Biochemist: The site on this Solanum TIR domain-containing protein mixes greasy side chains with charged groups and backbone polar atoms. How does a minibinder cover the first without stranding the rest?

Target sequence: MEEFEQQKISVSLPSLRLDYDVFLSFRGSTREKITKNLYNALDSKGIRVFRDSEGLTQGDEISTGLVEAINDSAAVIAIISSDYASSRWCVEELATFCELSKLVLPVFYKVNPSDVRRQQGTFFNDFRDLERKSKPEKMARWRNAMKTVGGISGWVYNNG

Starting 94-residue binder: SEEEFRRLQAEAIKKMAKFERLQAKRREEDDSDGEIEPSELLSEEEIEILKEYQKKANKKSYGGLIQLLAAELSDLFGDKEGAKQLLEYFNLAQ

Computed backbone of the complex, before any changes:
């Protein structure tokens, strides 16, 4: 182990990004439980966490501010719950993370990673509903993001 | 004073952002001729402030951040293959 940090992060003045260490991606059902616990644990350690604001209503397009927050985060923690894909914004965020080559740390919260990869189980109906409302191009992006992230070795949590 | 330092740091960061935009514009409008150095827009004090800021950011570098995140996630969600694999990917499992 000769050099383990040097090749991963540019140390140039032009790359000063100061907003966030971590972007949290999650569905609102987890906000006041596990997501709050995670946020507090990270915040107490001085980690700058972007938590896409509580109570944010969905618009028709991802905001410029949200894309900027993703770009200004060193890593992403995606809390993938059974209802994660019930939000178009969660799957759009996930696709954005993949397309920007962000480091994604998935937590499979009471879901099977294989169901995430294949959009099966609880995700089947959610993706059927998304397909009714969305262009095929967007659907392909979202399905590929789920497949990609579902293949990442992360944390699988099934009772606690 | 801590308040004065934070004000100077914020100003240096703003000037660096301006420098970056100016440098990018010069590259787009003409072939790299007339590129400038940071010292043309920033004082030596401001450059040192940015260097110290970058050093602190590097202390919380990607590797150190990843180790801390893996520890917190493992505390909340259990030790999992993801933590091991992630640390190995960044050569932090030593």
């Amino acid at each position: 182990m000769e050099e383990f940090e040097q090749q991963k992060i540019s140390v140039s003045l032009p790359s000063l990004r100061l907003d966030y260490d971590v972007f949290l991606s999650f569905r609102g059902s987890t906000r006041e439980k596990i997501t709050k616990n995670l946020y507090n644990a990270l915040d107490s350690k001085g980690i700058r966490v972007f938590r896409d604001s509580e109570g944010l209503t969905q618009g028709d397009e991802i905001s410029t501010g949200l894309v900027e927050a993703i770009n200004d985060s060193a890593a992403v923690i995606a809390i993938i719950s059974s209802d994660y894909a019930s939000s178009r914004w969660c799957v759009e965020e996930l696709a954005t993370f993949c397309e920007l080559s962000k480091l994604v740390l998935p937590v499979f919260y009471k879901v099977n990673p294989s169901d995430v990869r294949r959009q099966q189980g609880t995700f089947f109906n959610d993706f059927r509903d998304l397909e009714r409302k969305s262009k095929p191009e967007k659907m392909a992006r979202w399905r590929n993001a789920m497949k990609t992230v579902g293949g990442i070795s992360g944390w699988v949590y099934n009772n606690g | 004073s801590e308040e004065e330092f934070r004000r100077l740091q914020a100003e240096a960061i703003k000037k660096m952002a301006k420098f970056e935009r100016l440098q990018a514009k010069r590259r787009e409008e003409d072939d790299s001729d007339g590129e400038i150095e940071p010292s043309e827009l920033l004082s030596e004090e401001e450059i040192e402030i940015l260097k110290e800021y970058q050093k602190k950011a590097n202390k919380k570098s990607y590797g150190g951040l990843i180790q801390l995140l893996a520890a917190e996630l493992s505390d909340l969600f259990g030790d999992k293959e993801g933590a091991k694999q992630l640390l190995e990917y960044f050569n932090l499992a030593q």

Structural biologist: We can ask that of each substitution. Every structure and binding outcome here is computed, not measured. Each step is compared with the baseline, the best design so far, and is carried forward only if it improves on it.

Biochemist: What does E72D do in the binder's helix 3?

Structural biologist: Predicted affinity is much lower. E72 lies against target L42 and forms a salt bridge with K45, while the variant has no reliable pose. Aspartate keeps the charge but may be too short to reach.

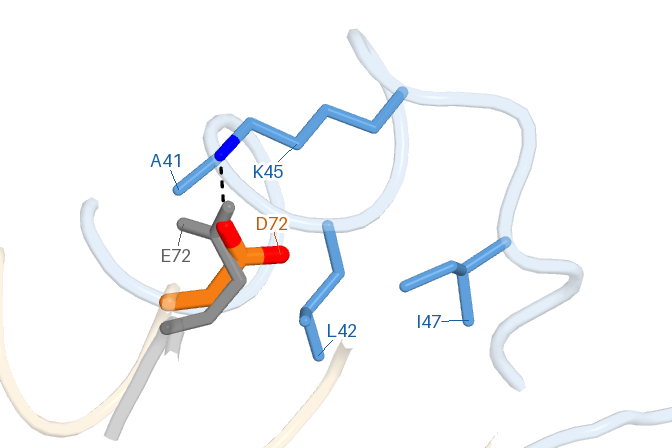
E72D near target L42 and K45, with the old side chain gray, the new one orange and target residues blue. These views use one predicted model apiece and draw its polar contacts as dashes; the text goes by what most predictions agree on, which may be fewer bonds.

Biochemist: And L65M/F77Y in helix 3, combined with F90Y in helix 4?

Structural biologist: Far lower predicted affinity, with no dependable placement. Originally L65 meets target D21 and I47, F90 meets L103, and F77 nestles among I34, V107, Y109, W155 and Y157. Burying a hydroxyl there could be costly, but no substitution is isolated.

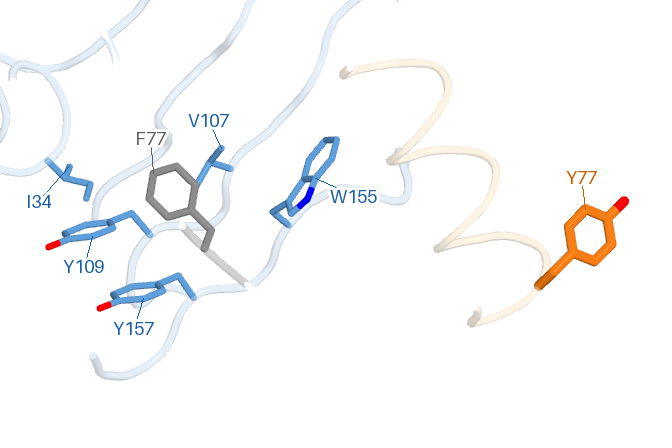
F77Y laid onto the earlier pose, near target I34, V107, Y109, W155 and Y157.

Biochemist: How does the loop substitution K60N fare?

Structural biologist: It gives lower predicted affinity. Neither residue steadily touches the target, yet the binder shifts and its Y62 loses a hydrogen bond to the target's A74 backbone. The effect seems indirect.

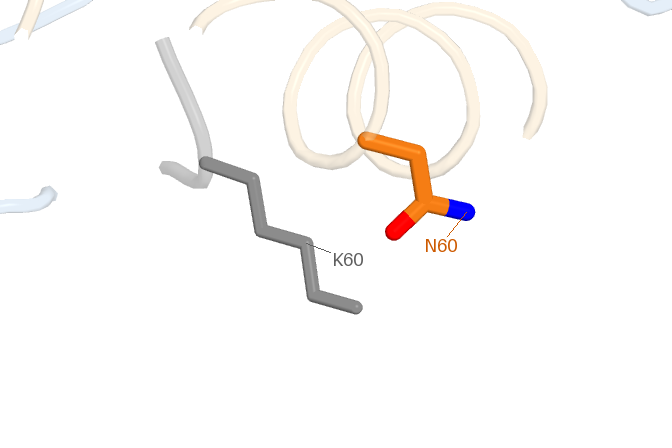
K60N, with the old binder laid onto the new pose and no target residue close enough to draw.

Biochemist: What about G78E, in the loop after helix 3?

Structural biologist: Predicted affinity is lower. Neither residue makes a lasting contact, but the pose moves: binder Y89 gains target I152 and S153, while L65 leaves I47 and L73 leaves I77 and L105. Glycine may permit a turn that seats helix 3.

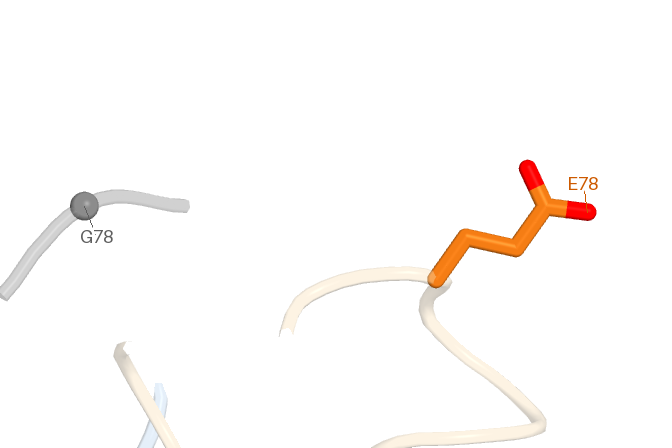
G78E, with the old binder laid onto the new pose and no target residue within drawing range.

Biochemist: Take Y53F in helix 2 with G82L/F90V in helix 4.

Structural biologist: The trio has lower predicted affinity. Position 53 makes no steady contact either way. L82 rests on target S153, G154 and W155, but glycine's backbone hydrogen bond to G154 is gone, and the smaller V90 loses target L103. Either loss could contribute.

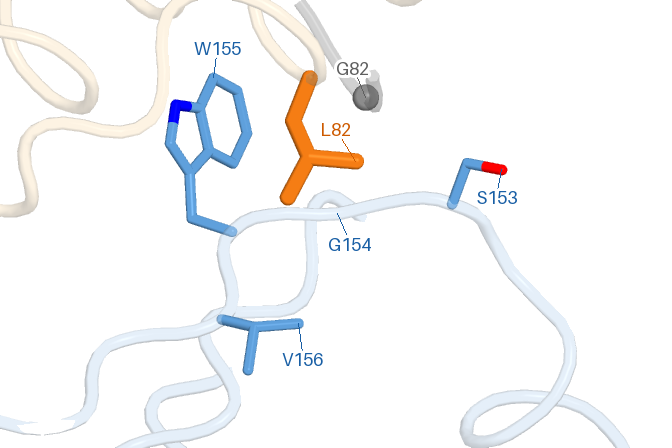
G82L beside target S153, G154, W155 and V156.

Biochemist: What happens with L69Y in helix 3?

Structural biologist: Predicted affinity is far lower. Leucine fits among target V22, L42 and L105, whereas the tyrosine variant cannot be placed with confidence. A rigid ring with a hydroxyl probably suits that aliphatic pocket poorly.

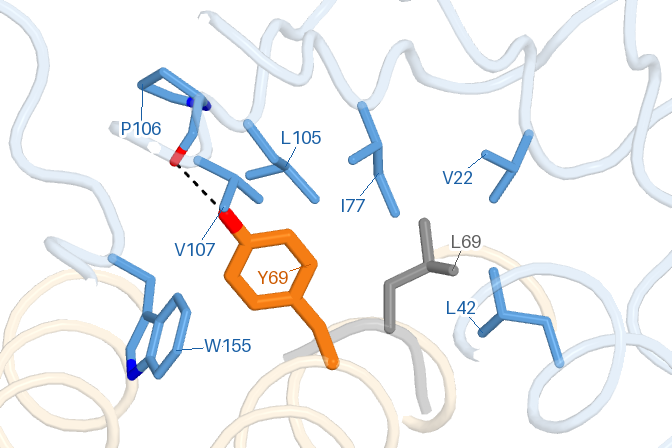
L69Y among target V22, L42, I77 and L105.

Biochemist: And L68I/Q85N/L92F, spanning helices 3 and 4 and the tail?

Structural biologist: Predicted affinity is about the same, so the baseline stands. The pose shifts, and I68 keeps target I47 while adding K45. The shorter N85 still touches target S153 but loses the hydrogen bond. Position 92 remains without steady contact.

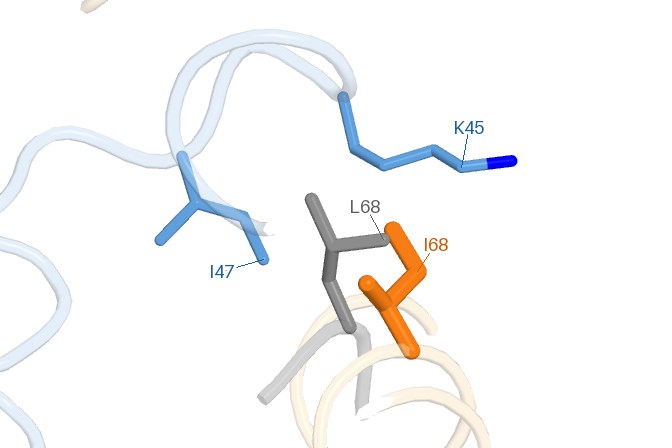
L68I beside target K45 and I47.

Biochemist: How about L69F with Y89A in helix 4 and Q94M at the tail?

Structural biologist: Much lower predicted affinity, and no trustworthy pose. Binder Y89 and Q94 have no stable target contacts to lose. Given L69Y, I suspect ring bulk in the pocket at 69, though phenylalanine is not tried alone.

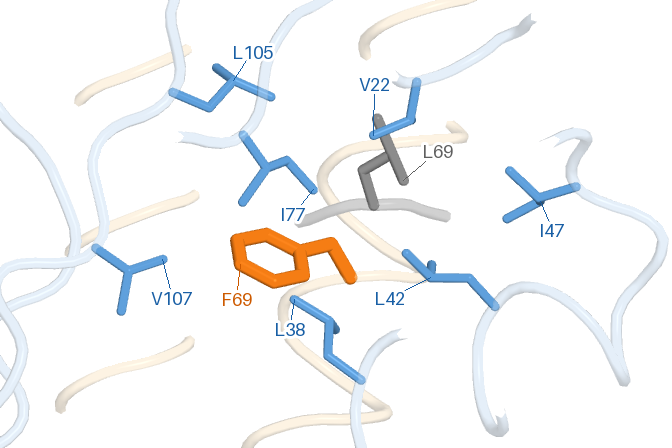
L69F among target V22, L38, L42 and L105.

Biochemist: What does E20Q do in helix 1?

Structural biologist: Predicted affinity is far higher, and this becomes the baseline. E20 touches target P14, but in the shifted pose Q20 lies against L103 and I152 and hydrogen-bonds to the V104 backbone. Binder I13, M16 and A17 also settle onto target L103, while Q54 and Y62 give up target L16 and A74. Removing the charge plausibly lets helix 1 cover this greasy patch.

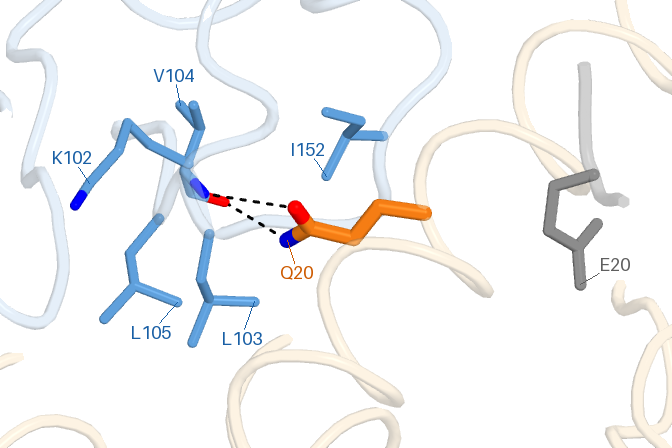
E20Q near target L103, V104 and I152, with the old binder laid onto the new pose.

Biochemist: Now R21K/R27E in helix 1, together with L65F?

Structural biologist: Predicted affinity comes out much lower. Position 21 trades a hydrogen bond to the target's K102 backbone for one to S101. R27 bonds to target S153 and the G151 backbone, whereas E27, unable to donate likewise, only grazes G151. F65 adds target V22 and I47, but binder D33 loses its salt bridge to R117. The polar losses may dominate.

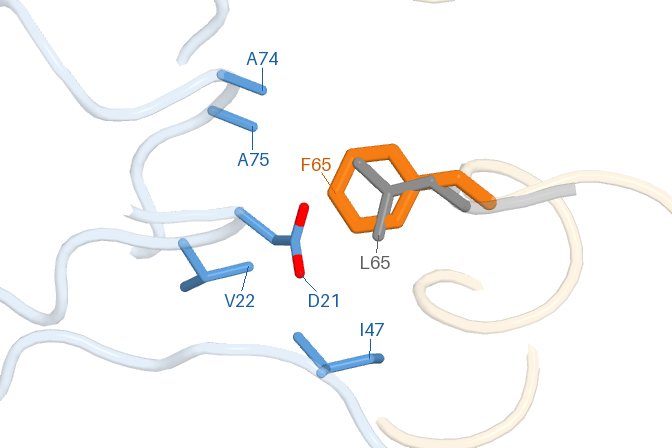
L65F near target D21, V22, I47 and A74.

Biochemist: And I13L/R21F in helix 1 with L76F in helix 3?

Structural biologist: Together they give lower predicted affinity. L13 keeps target L103, and F76 adds A41 to I34, N37 and L38. F21 touches target T148 but cannot hydrogen-bond to the K102 backbone. Binder L69 and F77 also lose target L42 and Y109, respectively, so blame is hard to assign.

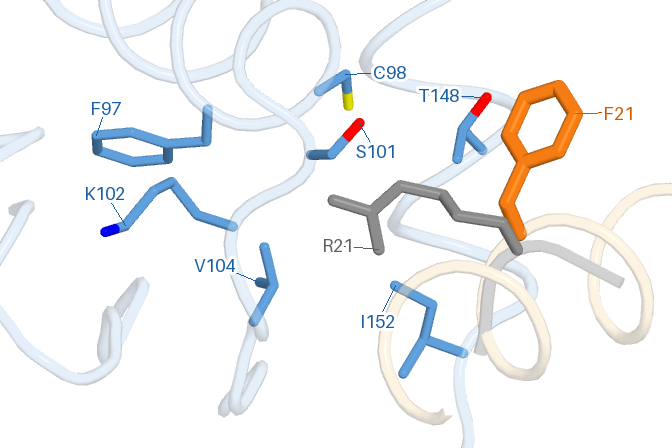
R21F near target S101, K102 and T148.

Biochemist: What does L65F do alone?

Structural biologist: Predicted affinity is essentially unchanged, and we keep leucine. The ring extends from target D21 to P14, V22, I47, A74 and A75, while binder L69 loses I47. More contact need not help. This also points to the arginine substitutions, alone or in combination, in the earlier R21K/R27E/L65F result.

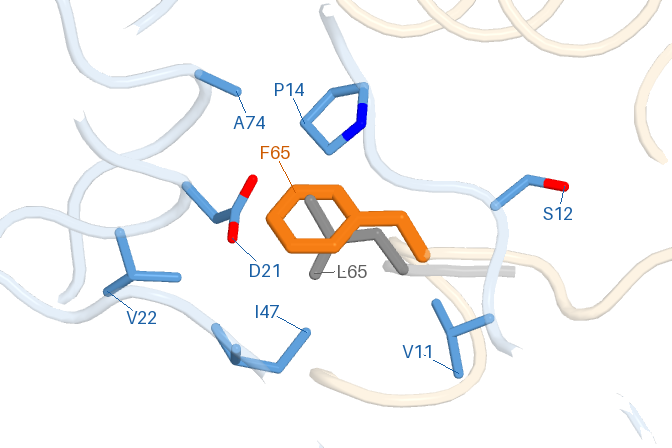
L65F near target P14, D21, V22, I47 and A74.

Biochemist: Consider I13E/Q20F in helix 1 with L73E in helix 3.

Structural biologist: Predicted affinity is far lower, and no convincing pose emerges. I13 normally covers target L103, and L73 sits among L38, I77, L105 and W155. Burying carboxylates there is probably expensive, so we learn little about phenylalanine at 20.

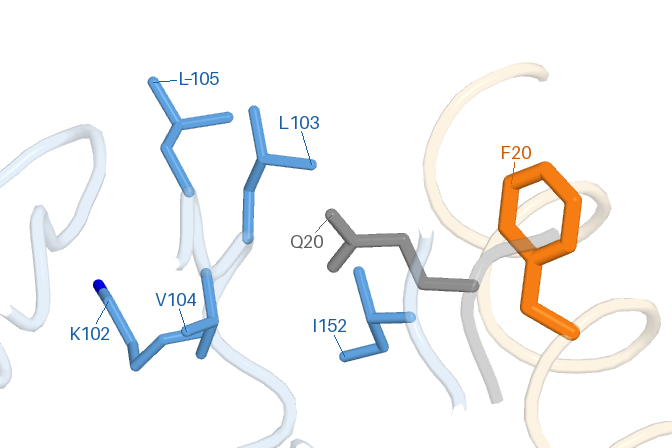
Q20F laid onto the earlier pose, near target L103, V104 and I152.

Biochemist: How does Q23E in helix 1 compare?

Structural biologist: Predicted affinity stays about level, so it is not kept. Glutamine only brushes target G151, I152 and S153, while glutamate hydrogen-bonds to S153. The cost of shedding water may offset that bond.

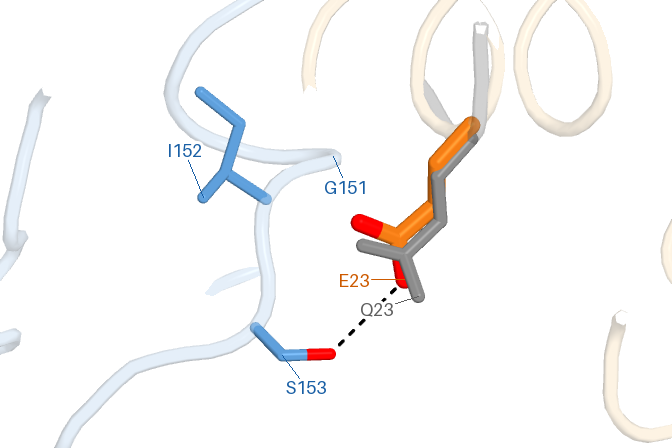
Q23E beside target G151, I152 and S153.

Biochemist: And R6E, near the start of helix 1?

Structural biologist: It leaves predicted affinity much lower. Neither residue holds a target contact, so local interactions don't explain it. Elsewhere, binder I13 and A17 come off target L103 as Y62 moves onto it, and binder D79 loses W155.

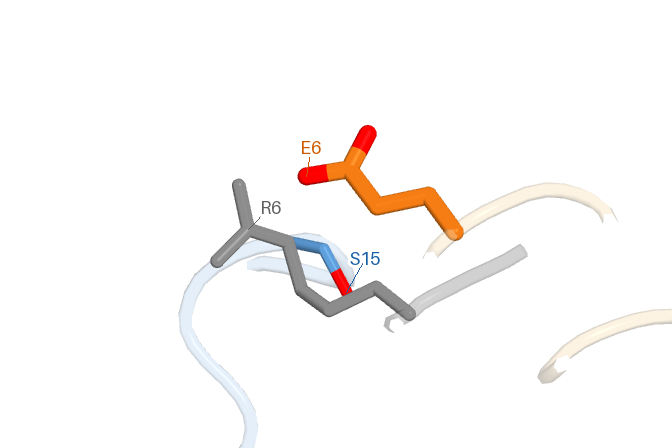
R6E near target S15, with the old binder laid onto the new pose.

Biochemist: What about R6K/A24V in helix 1 with Q85S in helix 4?

Structural biologist: Far lower predicted affinity. Position 6 still lacks steady contact, V24 loses alanine's fit against target T148 and G151, and S85 scarcely reaches S153. The pose shifts, taking binder I13, M16 and A17 off target L103. Valine may be too bulky, but its effect is not separated.

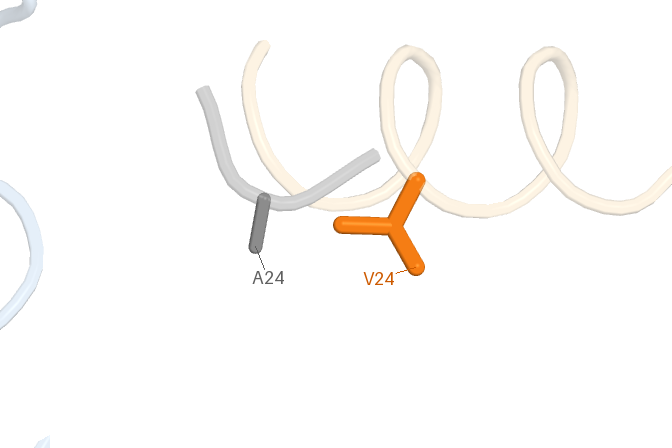
A24V, with the old binder laid onto the new pose and no target residue near enough to show.

Biochemist: And R6E/Q20Y in helix 1, with S61P in a loop?

Structural biologist: Predicted affinity is higher, making this the baseline. E6 now forms a salt bridge with target R17. Y20 covers target L103 and I152 without glutamine's backbone bond, and P61, like serine, makes no steady contact. Binder I13 gains target A74 and A17 gains K102, although R21 and R27 lose hydrogen bonds to K102 and S153. Since R6E alone is unfavorable, its effect seems to depend on its companions, and the credit belongs to the set.

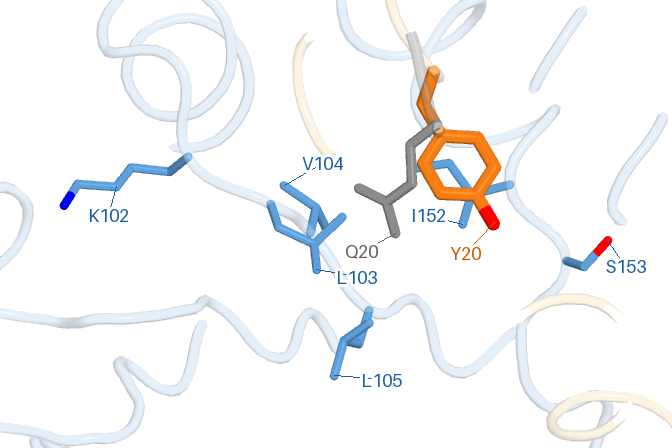
Q20Y near target K102, L103, V104 and I152.

Biochemist: What does L73F do in helix 3?

Structural biologist: Predicted affinity is lower. The ring keeps target L38, I77 and W155 but swaps L105 for V107, and binder L69 loses target I47 and L105. New hydrogen bonds from binder Q23 to target S153 apparently don't compensate. The ring may crowd the hydrophobic core.

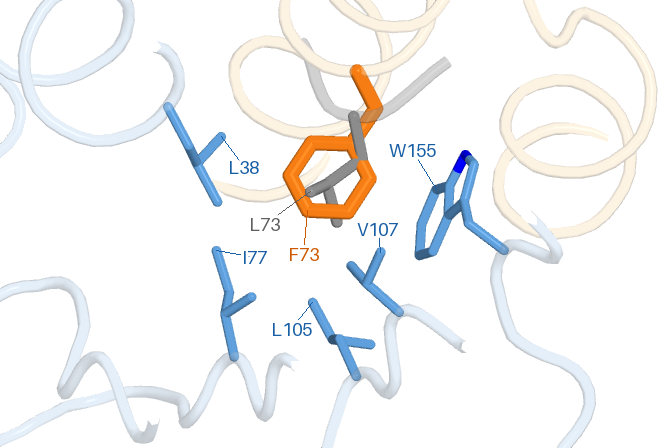
L73F among target L38, I77, L105, V107 and W155.

Biochemist: Which design is best overall?

Structural biologist: The one carrying R6E/E20Y/S61P relative to the start, with far higher predicted affinity and a confidently modelled interface.

Final sequence: SEEEFERLQAEAIKKMAKFYRLQAKRREEDDSDGEIEPSELLSEEEIEILKEYQKKANKKPYGGLIQLLAAELSDLFGDKEGAKQLLEYFNLAQ

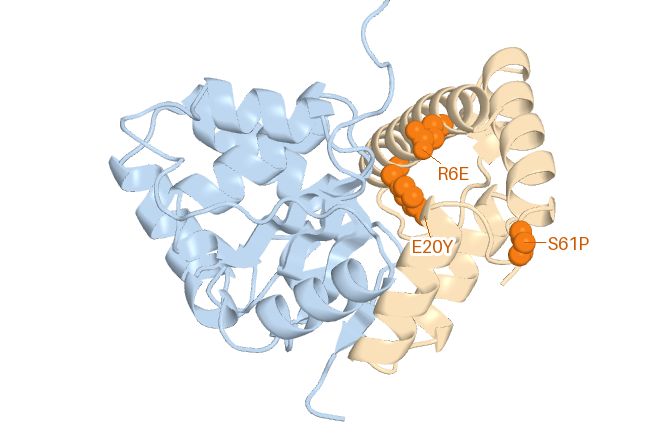
The whole final complex, with the target pale blue, the binder pale orange and side chains that differ from the start as orange spheres.

Biochemist: So what does this target want from a binder?

Structural biologist: The predictions favor a hydrophobic face on helix 3: leucines at 69 and 73 against target V22, L38, I77 and L105, with L76 and F77 covering I34 and its neighbors. On helix 1, they favor I13, M16 and A17 over target L103, with glutamine or, in the final combination, tyrosine at 20 reaching I152.

Around those patches, the favored design pairs binder E72 with target K45, D33 with R117 and R118, E28 with K147, and E6 with R17, though E6 is favored only with its companion substitutions. Binder R27, S74 and Q85 hydrogen-bond to target G151, W155 and S153, respectively.

The predictions argue against rings at 69 or 73, shortening E72, and carboxylates facing the greasy patches. They also suggest caution with K60, G78 and G82 and with the helix 1 arginines, since even a residue without steady target contact can influence the pose.